The target is an ORF6N domain-containing protein from Enterobacterales, possibly a single domain of it. Its site spans helices, strands and loops rich in lysine and arginine.

Target sequence: MPVLEWLGVRVVTTETLARGYGTETIRIRQNHHENKVRFVEGKHFFKVIGDELKNLRVALNYSQNPVSPKARSLILWTERGAARHAKMLETDQ

The binder starts as this antibody Fv: VH: QVQLVQSGAEVKKPGASVKVSCKASGYTFTDHTMHWVRQAPGQRLEWMGDIDPDNGDIGYNQKFKGRVTITRDTSASTAYMELSSLRSEDTAVYYCARGDNVYFYSWGQGTLVTVSS VL: DIVMTQSPLSLPVTPGEPASISCRSRQSLPYDDEDAEYAWYLQKPGQSPQLLIYKISNRFSGVPDRFSGSGSGTDFTLKISRVEAEDVGVYYCFQSDNDSLTFGGGTKLEIK

Backbone model:
């Protein structure tokens, strides 16, 4: 089972994270947006754009994390970022 | 040194088509996205579309509603933009720009296309 | 669709004085600003545009440090700490998101 990695770190897309938590992608985006200071790039997520995203597309497909060919940026969540989302979503209940 | 050299100025009548070329040198042509941007006289820059020269993937601005066709010839390191059903409003300078799929790092010299009756 | 609004439209500046240009974007989808990228381009008279600032605040290669970018959310600012004669031209803010690449209306910087 291929694992999606970025810079040697295991990562998941927003879609995969939402599916894993039984929620919609808009909820993950909203949580990030409303709590920007609690999500640190390099620790909780990476933002991949440009040629790096182009180069990542093969790995995205093989790990069953396909992204629209028209996407110009992609947020990749680390285990720390995923856990932070989960905690905040539980608190919202 | 990156260079993008575009084909020369064109004068067209309404209803015709124009095809502008952009020959790249100084980098590996397939490593970077090629964008097309136009500027009507006195107007803002307007993105028309782009192509990933490696795999041929294309994005178009929906404003042009199928009038624009972007292609490339990797063996010639050249990108092309064709605009059909020309109107006087299409009078503009047309630029190619090399970048990633987000930012434009290097620009061609521009090609003036004049559409007049 | 993304709408980029710049102000001012015309900016006469005395050489050596600072200049500031504002840009505001409107998102077409909720929370889409997490996917957006922002830049500033300069078009000097008779020239092709050139990239000045990318990722809100990063100067592109060869851009003098008198240029700085800042902003968050939908509000962005380009500042020139001391305007020089070579800085004349039209400044465009720029946004890229998943569906569109959009330029602002431009700010013409002039020496008065």
């Amino acid at each position: 089972m291929p694992v999606l990695e970025w810079l040697g770190v295991r990562v998941v897309t927003t879609e995969t994270l939402a599916r894993g938590y039984g929620t919609e992608t808009i909820r993950i985006r909203q949580n990030h947006h409303e709590n920007k200071v609690r999500f640190v790039e390099g620790k909780h997520f990476f933002k991949v754009i440009g040629d790096e995203l182009k180069n990542l597309r093969v790995a995205l497909n093989y790990s069953q994390n396909p992204v629209s060919p028209k996407a110009r940026s992609l947020i990749l969540w680390t285990e720390r970022g995923a856990a932070r989302h989960a905690k905040m979503l539980e608190t919202d209940q | 040194q990156v260079q993008l050299v575009q084909s020369g100025a064109e004068v067209k009548k309404p209803g015709a088509s124009v095809k502008v070329s952009c020959k790249a040198s100084g980098y590996t042509f397939t490593d970077h996205t090629m964008h097309w941007v136009r500027q009507a006289p006195g107007q803002r820059l307007e993105w028309m579309g782009d192509i990933d020269p490696d795999n041929g993937d294309i994005g178009y601005n929906q404003k042009f509603k199928g009038r624009v066709t972007i292609t490339r010839d990797t063996s010639a390191s050249t990108a092309y933009m064709e605009l059909s059903s020309l109107r006087s409003e299409d009078t503009a300078v047309y630029y190619c720009a090399r970048g990633d799929n987000v930012y434009f790092y290097s620009w061609g010299q521009g090609t003036l296309v004049t559409v007049s009756s | 669709d993304i709408v980029m609004t710049q102000s001012p439209l015309s900016l006469p500046v005395t050489p050596g004085e600072p200049a500031s240009i504002s840009c505001r974007s409107r998102q077409s989808l909720p929370y889409d600003d997490e996917d957006a990228e922002y830049a500033w381009y300069l078009q000097k008279p008779g020239q092709s545009p050139q990239l000045l600032i990318y990722k809100i605040s990063n100067r592109f290669s060869g851009v003098p440090d008198r240029f700085s970018g800042s902003g968050s959310g939908t509000d962005f600012t380009l500042k020139i700490s001391r305007v020089e004669a070579e800085d004349v031209g039209v400044y465009y803010c720029f946004q890229s998101d998943n569906d569109s690449l959009t330029f602002g209306g431009g700010t013409k910087l002039e020496i008065k």

Numbering is sequential along each chain. Binder residues are marked VH or VL, and unmarked residues are the target's. All structures and effects on binding are computed, and none has been tested experimentally.

## VH 100, VL 31 and 34

Is predicted binding weaker or stronger with VH Asp100 to Arg, VL Tyr31 to Thr and VL Glu34 to Asp? Far weaker than the starting design, our first reference. No reliable pose emerges. Shortening VL Tyr31 may sacrifice packing on Ile26, Arg29, Gln30 and His33, though any of the mutations could be responsible.

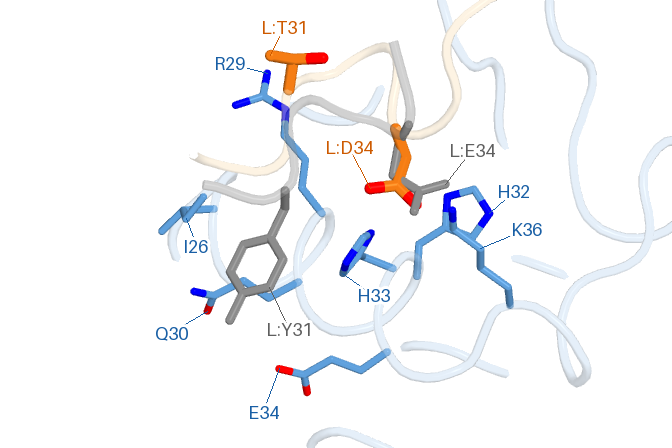
VL Glu34 to Asp and VL Tyr31 to Thr near Ile26, His33 and Lys36, with old side chains gray, new ones orange and target residues blue. The close-ups each come from a single predicted structure, whose polar contacts are dashed; the description keeps to bonds found in a majority of the models.

## VL 31 and 33

With VL Tyr31 to Leu and VL Asp33 to Glu, is binding tightened or loosened? Loosened, the prediction suggests. Leucine keeps only Ile26 of the tyrosine's partners. The glutamate grazes Arg29, giving up the aspartate's His33 hydrogen bond and Lys36 salt bridge.

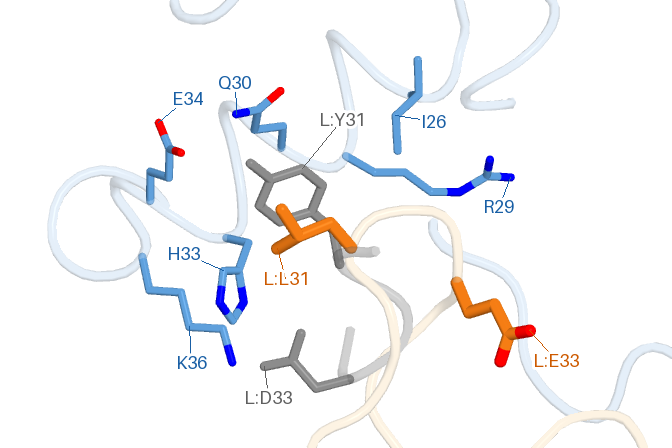
VL Tyr31 to Leu and VL Asp33 to Glu near Ile26, Arg29, His33 and Lys36.

## VH 33 and VL 34

Do VH Thr33 to Tyr and VL Glu34 to Leu improve on the reference? Yes, predicted binding improves, and both carry forward. Leucine trades a Lys36 salt bridge for packing on Arg29, keeping His32, His33 and a backbone hydrogen bond to Lys47. Nonpolar packing may suit this spot, although VH Tyr33, which makes no steady contact, could help indirectly.

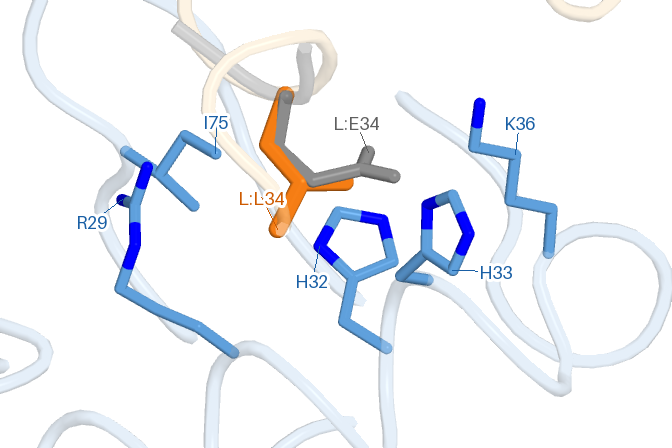
VL Glu34 to Leu near Arg29, His32 and His33.

## VH 100 and VL 37

Is the variant with VH Asp100 to Tyr and VL Glu37 to Gly a stronger binder? No, it is predicted to be far weaker, with no settled pose. In the reference, VH Asp100 rests against Gly50, while VL Glu37 touches Ile49 and forms a Lys47 salt bridge that glycine cannot supply.

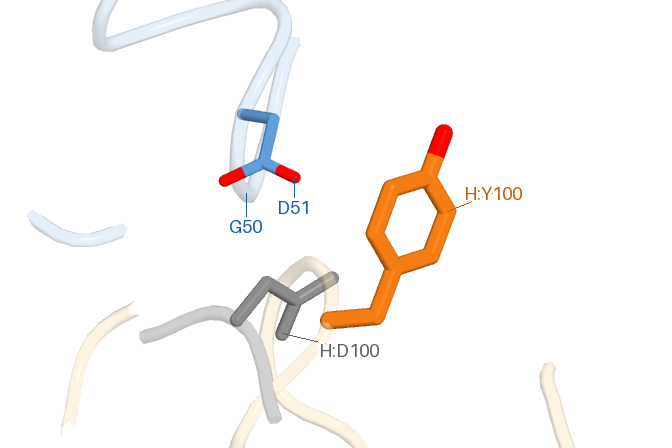
VH Asp100 to Tyr near Gly50 and Asp51, laid onto the earlier design's pose.

## VL 33 and 35

Do VL Asp33 to Pro and VL Asp35 to Asn give tighter, looser or unchanged binding? Much looser, as modeled, and the pose is uncertain. The aspartates pair with Lys36 and Arg29, respectively, so losing both charges plausibly unmoors the loop. Proline may also distort it.

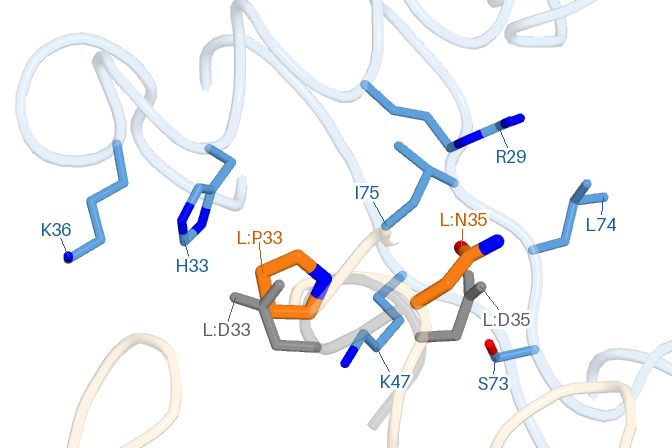
VL Asp35 to Asn and VL Asp33 to Pro near Arg29, Lys36 and Ser73.

## VH 31 and 101, VL 97

Do VH Asp31 to Glu, VH Asn101 to Ser and VL Asp97 to Glu hurt binding? No, the predicted effect is essentially neutral, and the reference stays. Serine keeps the backbone hydrogen bond to Arg72 but loses the bond to Gly50. Neither glutamate engages much, and a new salt bridge from VL Asp99 to Arg72 may compensate.

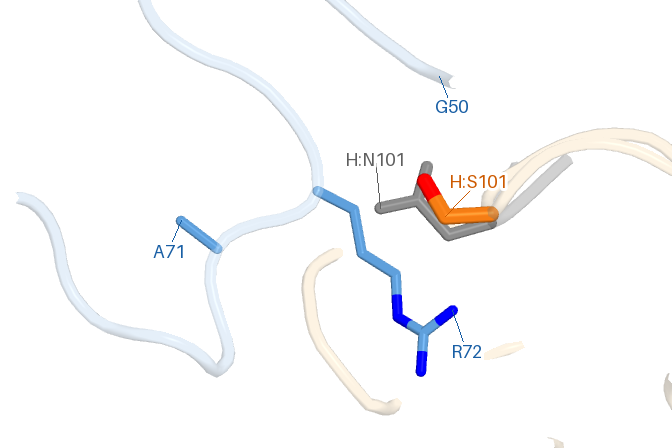
VH Asn101 to Ser near Gly50, Ala71 and Arg72.

## VH 31 and 101, VL 34

Is the binder weaker or stronger with VH Asp31 to Trp, VH Asn101 to Ala and VL Leu34 to Asn? Far weaker, by prediction, and it cannot be placed reliably. Alanine cannot make the side-chain bond to Gly50, and polar asparagine may replace leucine's packing poorly. Tryptophan adds bulk where aspartate only brushes Asp51.

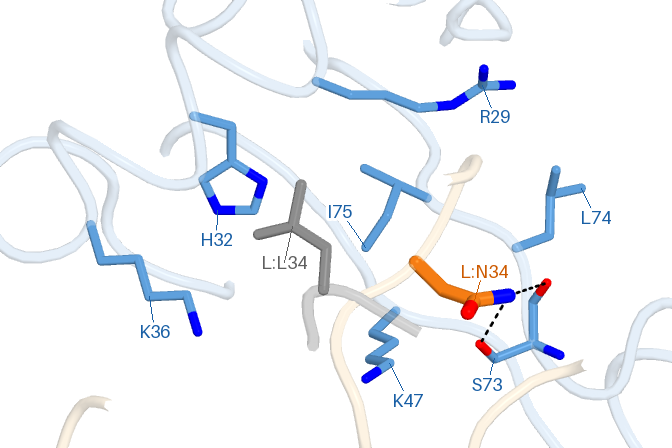
VL Leu34 to Asn near Arg29, His32 and Lys47.

## VH 101, VL 37 and 97

Do VH Asn101 to Tyr, VL Glu37 to Arg and VL Asp97 to Phe tighten or loosen binding? They loosen it greatly in the model, leaving no dependable pose. Arginine may repel Lys47, the glutamate's partner, while both new rings could crowd Arg72.

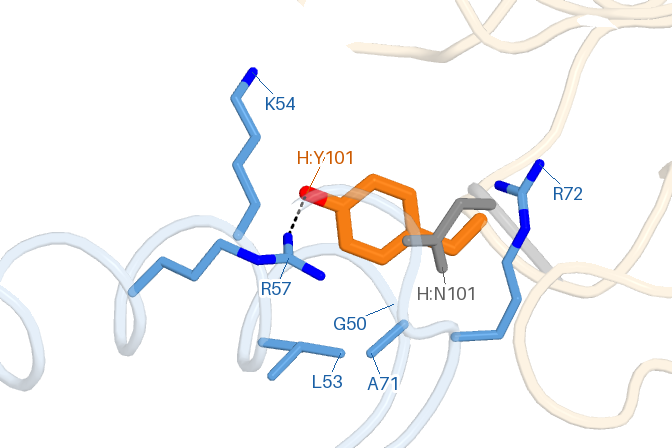
VH Asn101 to Tyr near Gly50, Lys54 and Arg72.

## VH 52 and 101

Does binding improve with VH Asp52 to Ala and VH Asn101 to Asp? No, predicted binding declines sharply, and the pose is unresolved. Alanine removes a salt bridge to Lys54, and aspartate lacks the amide that can donate a hydrogen bond to Gly50's backbone.

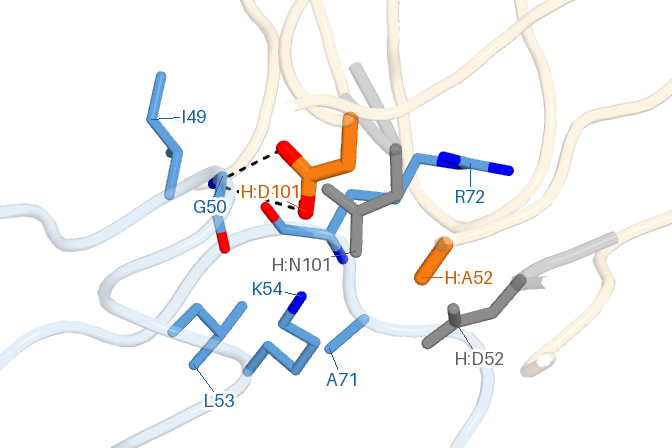
VH Asn101 to Asp and VH Asp52 to Ala near Gly50, Lys54 and Arg72.

## VH 30 and VL 98

Is the variant with VH Thr30 to Asp and VL Asn98 to Tyr stronger than the reference? No, it is computed to be equivalent and is not kept. Tyrosine exchanges hydrogen bonds to the Arg72 and Ser73 backbones for bonding and packing with Ser68, apparently an even trade. VH 30 still only skims Lys54.

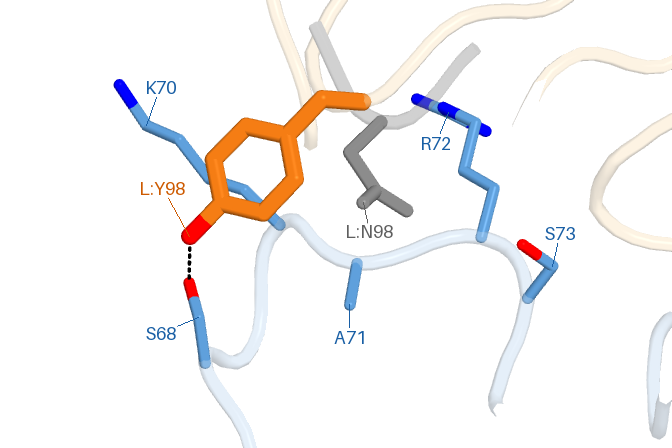
VL Asn98 to Tyr near Ser68, Ala71 and Arg72.

## VH 52 and 101 revisited

What is the verdict on VH Asp52 to Leu with VH Asn101 to Ile: tighter, looser or the same? Looser, by prediction. Leucine lies against Lys54 without the salt bridge, and isoleucine holds Arg72 but drops the Gly50 hydrogen bond. Packing seems a poor substitute for these polar contacts.

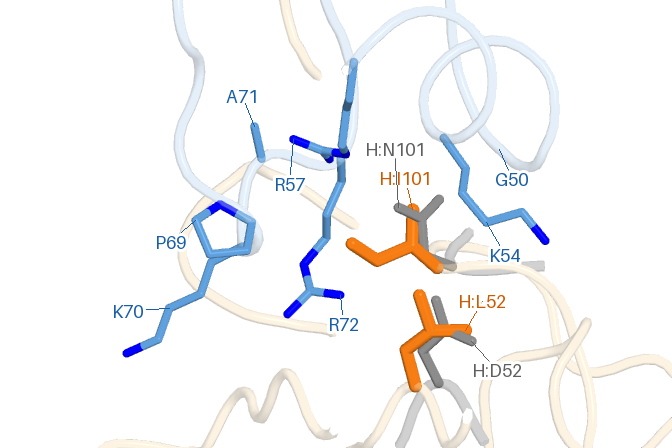
VH Asn101 to Ile and VH Asp52 to Leu near Gly50, Lys54 and Arg72.

## VH 54 and 57, VL 33

Would VH Asp54 to Glu, VH Asp57 to Val and VL Asp33 to Glu hurt binding? No, they are predicted to help, and all enter the reference. The longer VH Glu54 turns a glancing contact with Lys54 into a salt bridge, and valine gains packing on Pro69. VL Glu33 preserves the bonds to His33 and Lys36, so the gain may come from VH, though no mutation is isolated.

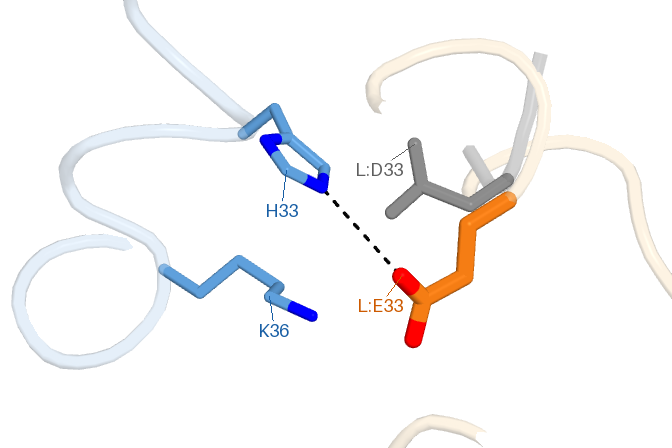
VL Asp33 to Glu near His33 and Lys36.

## VH 58 and VL 31

Is binding weaker or stronger with VH Ile58 to Gly and VL Tyr31 to Met? Neither, as modeled, so the reference stands. Methionine loses His33 but still covers Ile26, Arg29 and Gln30, perhaps because it is long and flexible. VH 58 scarcely meets Lys70 either way.

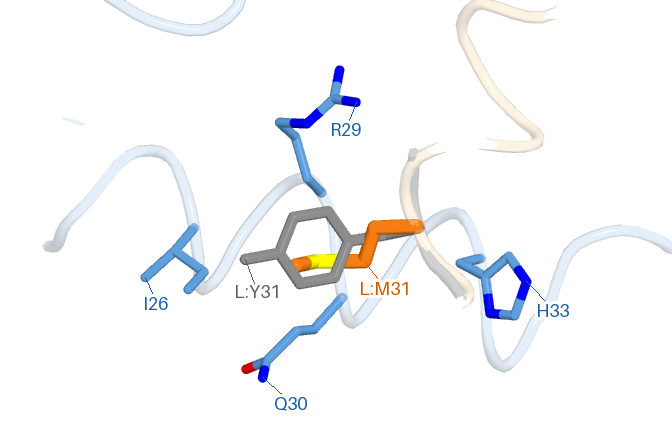
VL Tyr31 to Met near Ile26, Arg29, Gln30 and His33.

## VL 37 and 98

With VL Glu37 to Asp and VL Asn98 to Ala, is binding tightened or loosened? Greatly loosened, the model suggests, with no trustworthy pose. Aspartate keeps the charge but may fall short of Lys47, while alanine's side chain cannot bond to the Arg72 and Ser73 backbones.

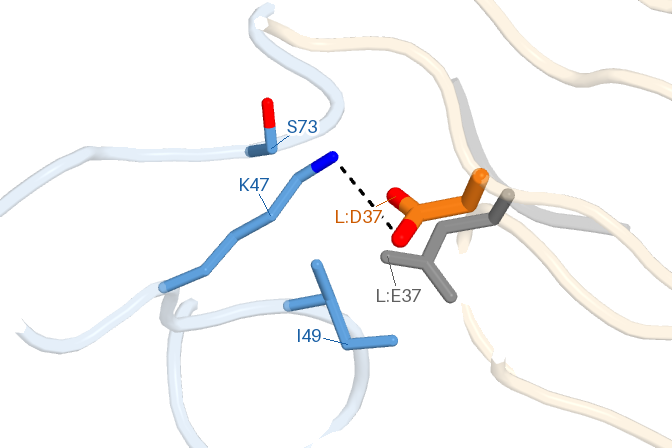
VL Glu37 to Asp near Lys47, Ile49 and Ser73.

## VH 58 and VL 30

Do VH Ile58 to Asp and VL Pro30 to Tyr improve binding? No, predicted binding falls steeply. VH Asp58 gains a backbone hydrogen bond to Lys70, but tyrosine loses proline's backbone bond to His33. VL Glu33 also loses its Lys36 salt bridge and VL Leu34 its Arg29 packing, suggesting that proline shapes the loop.

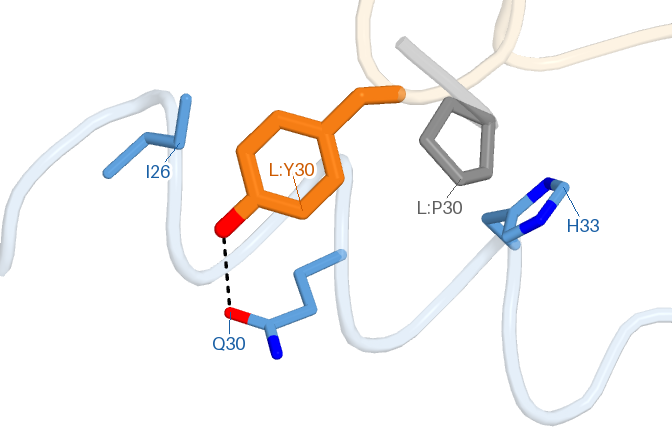
VL Pro30 to Tyr near Ile26, Gln30 and His33.

## VH 33 and VL 34 revisited

Is the variant with VH Tyr33 to Trp and VL Leu34 to Ile a stronger binder? Yes, it is predicted to be stronger and becomes the reference. Isoleucine keeps leucine's partners and tryptophan only grazes Pro69, so their own contacts do not explain the gain. New packing of VH Val102 on Arg72, and of VL Pro30 and VL Glu33 on His33, may contribute.

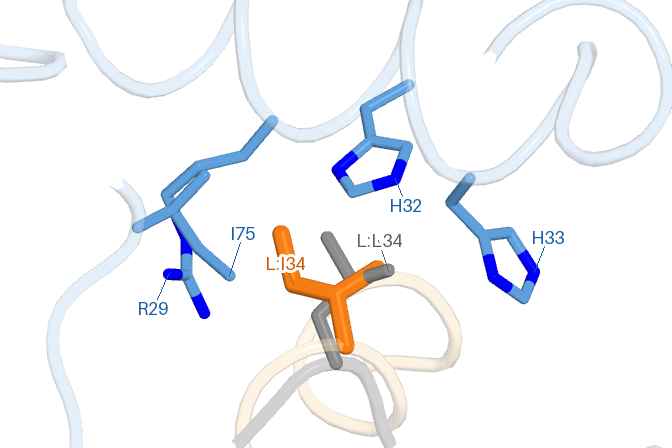
VL Leu34 to Ile near Arg29, His32 and His33.

## VH 101, VL 31 and 34

Is binding tighter, looser or the same with VH Asn101 to Ser, VL Tyr31 to Leu and VL Ile34 to Leu? Much looser, by prediction. Serine loses a bond to Ala71's backbone, VL Leu31 gives up packing on Arg29 and His33, and VL Leu34 shifts to Lys47, Ser73 and Ile75. Since VH Ser101 and VL Leu34 are tolerated earlier, suspicion falls on VL Leu31 or the combination.

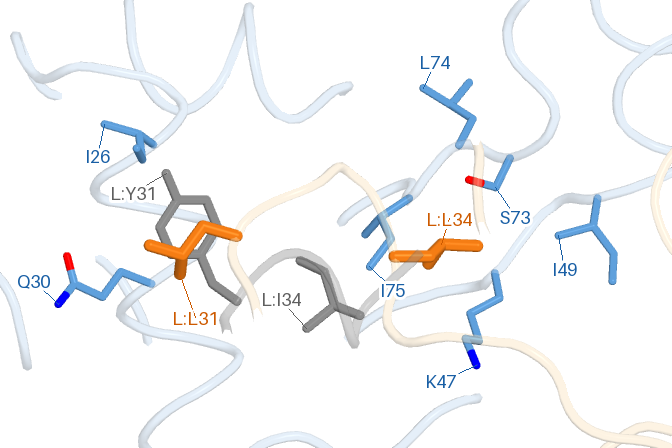
VL Ile34 to Leu and VL Tyr31 to Leu near Ile26, Gln30, Lys47 and Ile75.

## What does this target want?

The best design carries VH Trp33, VH Glu54, VH Val57, VL Glu33 and VL Ile34, and is predicted to bind far better than the start.

Its sequence: VH: QVQLVQSGAEVKKPGASVKVSCKASGYTFTDHWMHWVRQAPGQRLEWMGDIDPENGVIGYNQKFKGRVTITRDTSASTAYMELSSLRSEDTAVYYCARGDNVYFYSWGQGTLVTVSS VL: DIVMTQSPLSLPVTPGEPASISCRSRQSLPYDEIDAEYAWYLQKPGQSPQLLIYKISNRFSGVPDRFSGSGSGTDFTLKISRVEAEDVGVYYCFQSDNDSLTFGGGTKLEIK

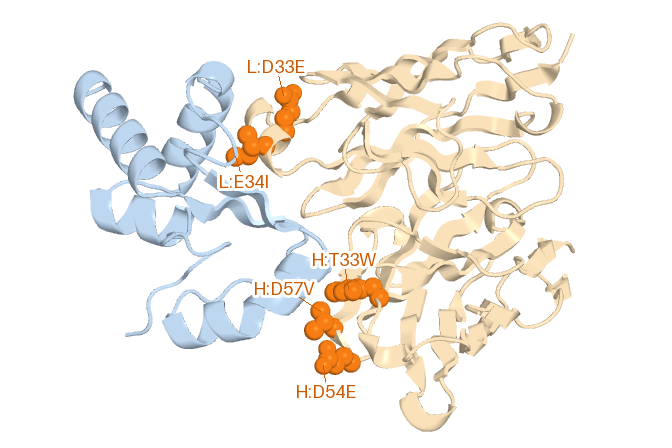
The final complex, with the target pale blue, the binder pale orange and side chains that differ from the start as orange spheres.

The predictions favor acids facing the site's positive charges: VH Asp50 at Arg72, VH Asp52 and VH Glu54 at Lys54, VL Asp32 and VL Asp35 at Arg29, VL Glu33 at Lys36, and VL Glu37 at Lys47. They also favor tyrosine or methionine at VL 31, nonpolar side chains at VL 34 and VH 57, a small neutral polar one at VH 101 beside Arg72, and possibly an aromatic at VH 33.

They disfavor removing those acids, shortening VL Glu37, replacing VL Pro30 with tyrosine, or putting leucine or threonine at VL 31. Bulky, nonpolar or acidic residues at VH 101 also fare poorly. Because every variant combines mutations, each single-position preference remains an inference.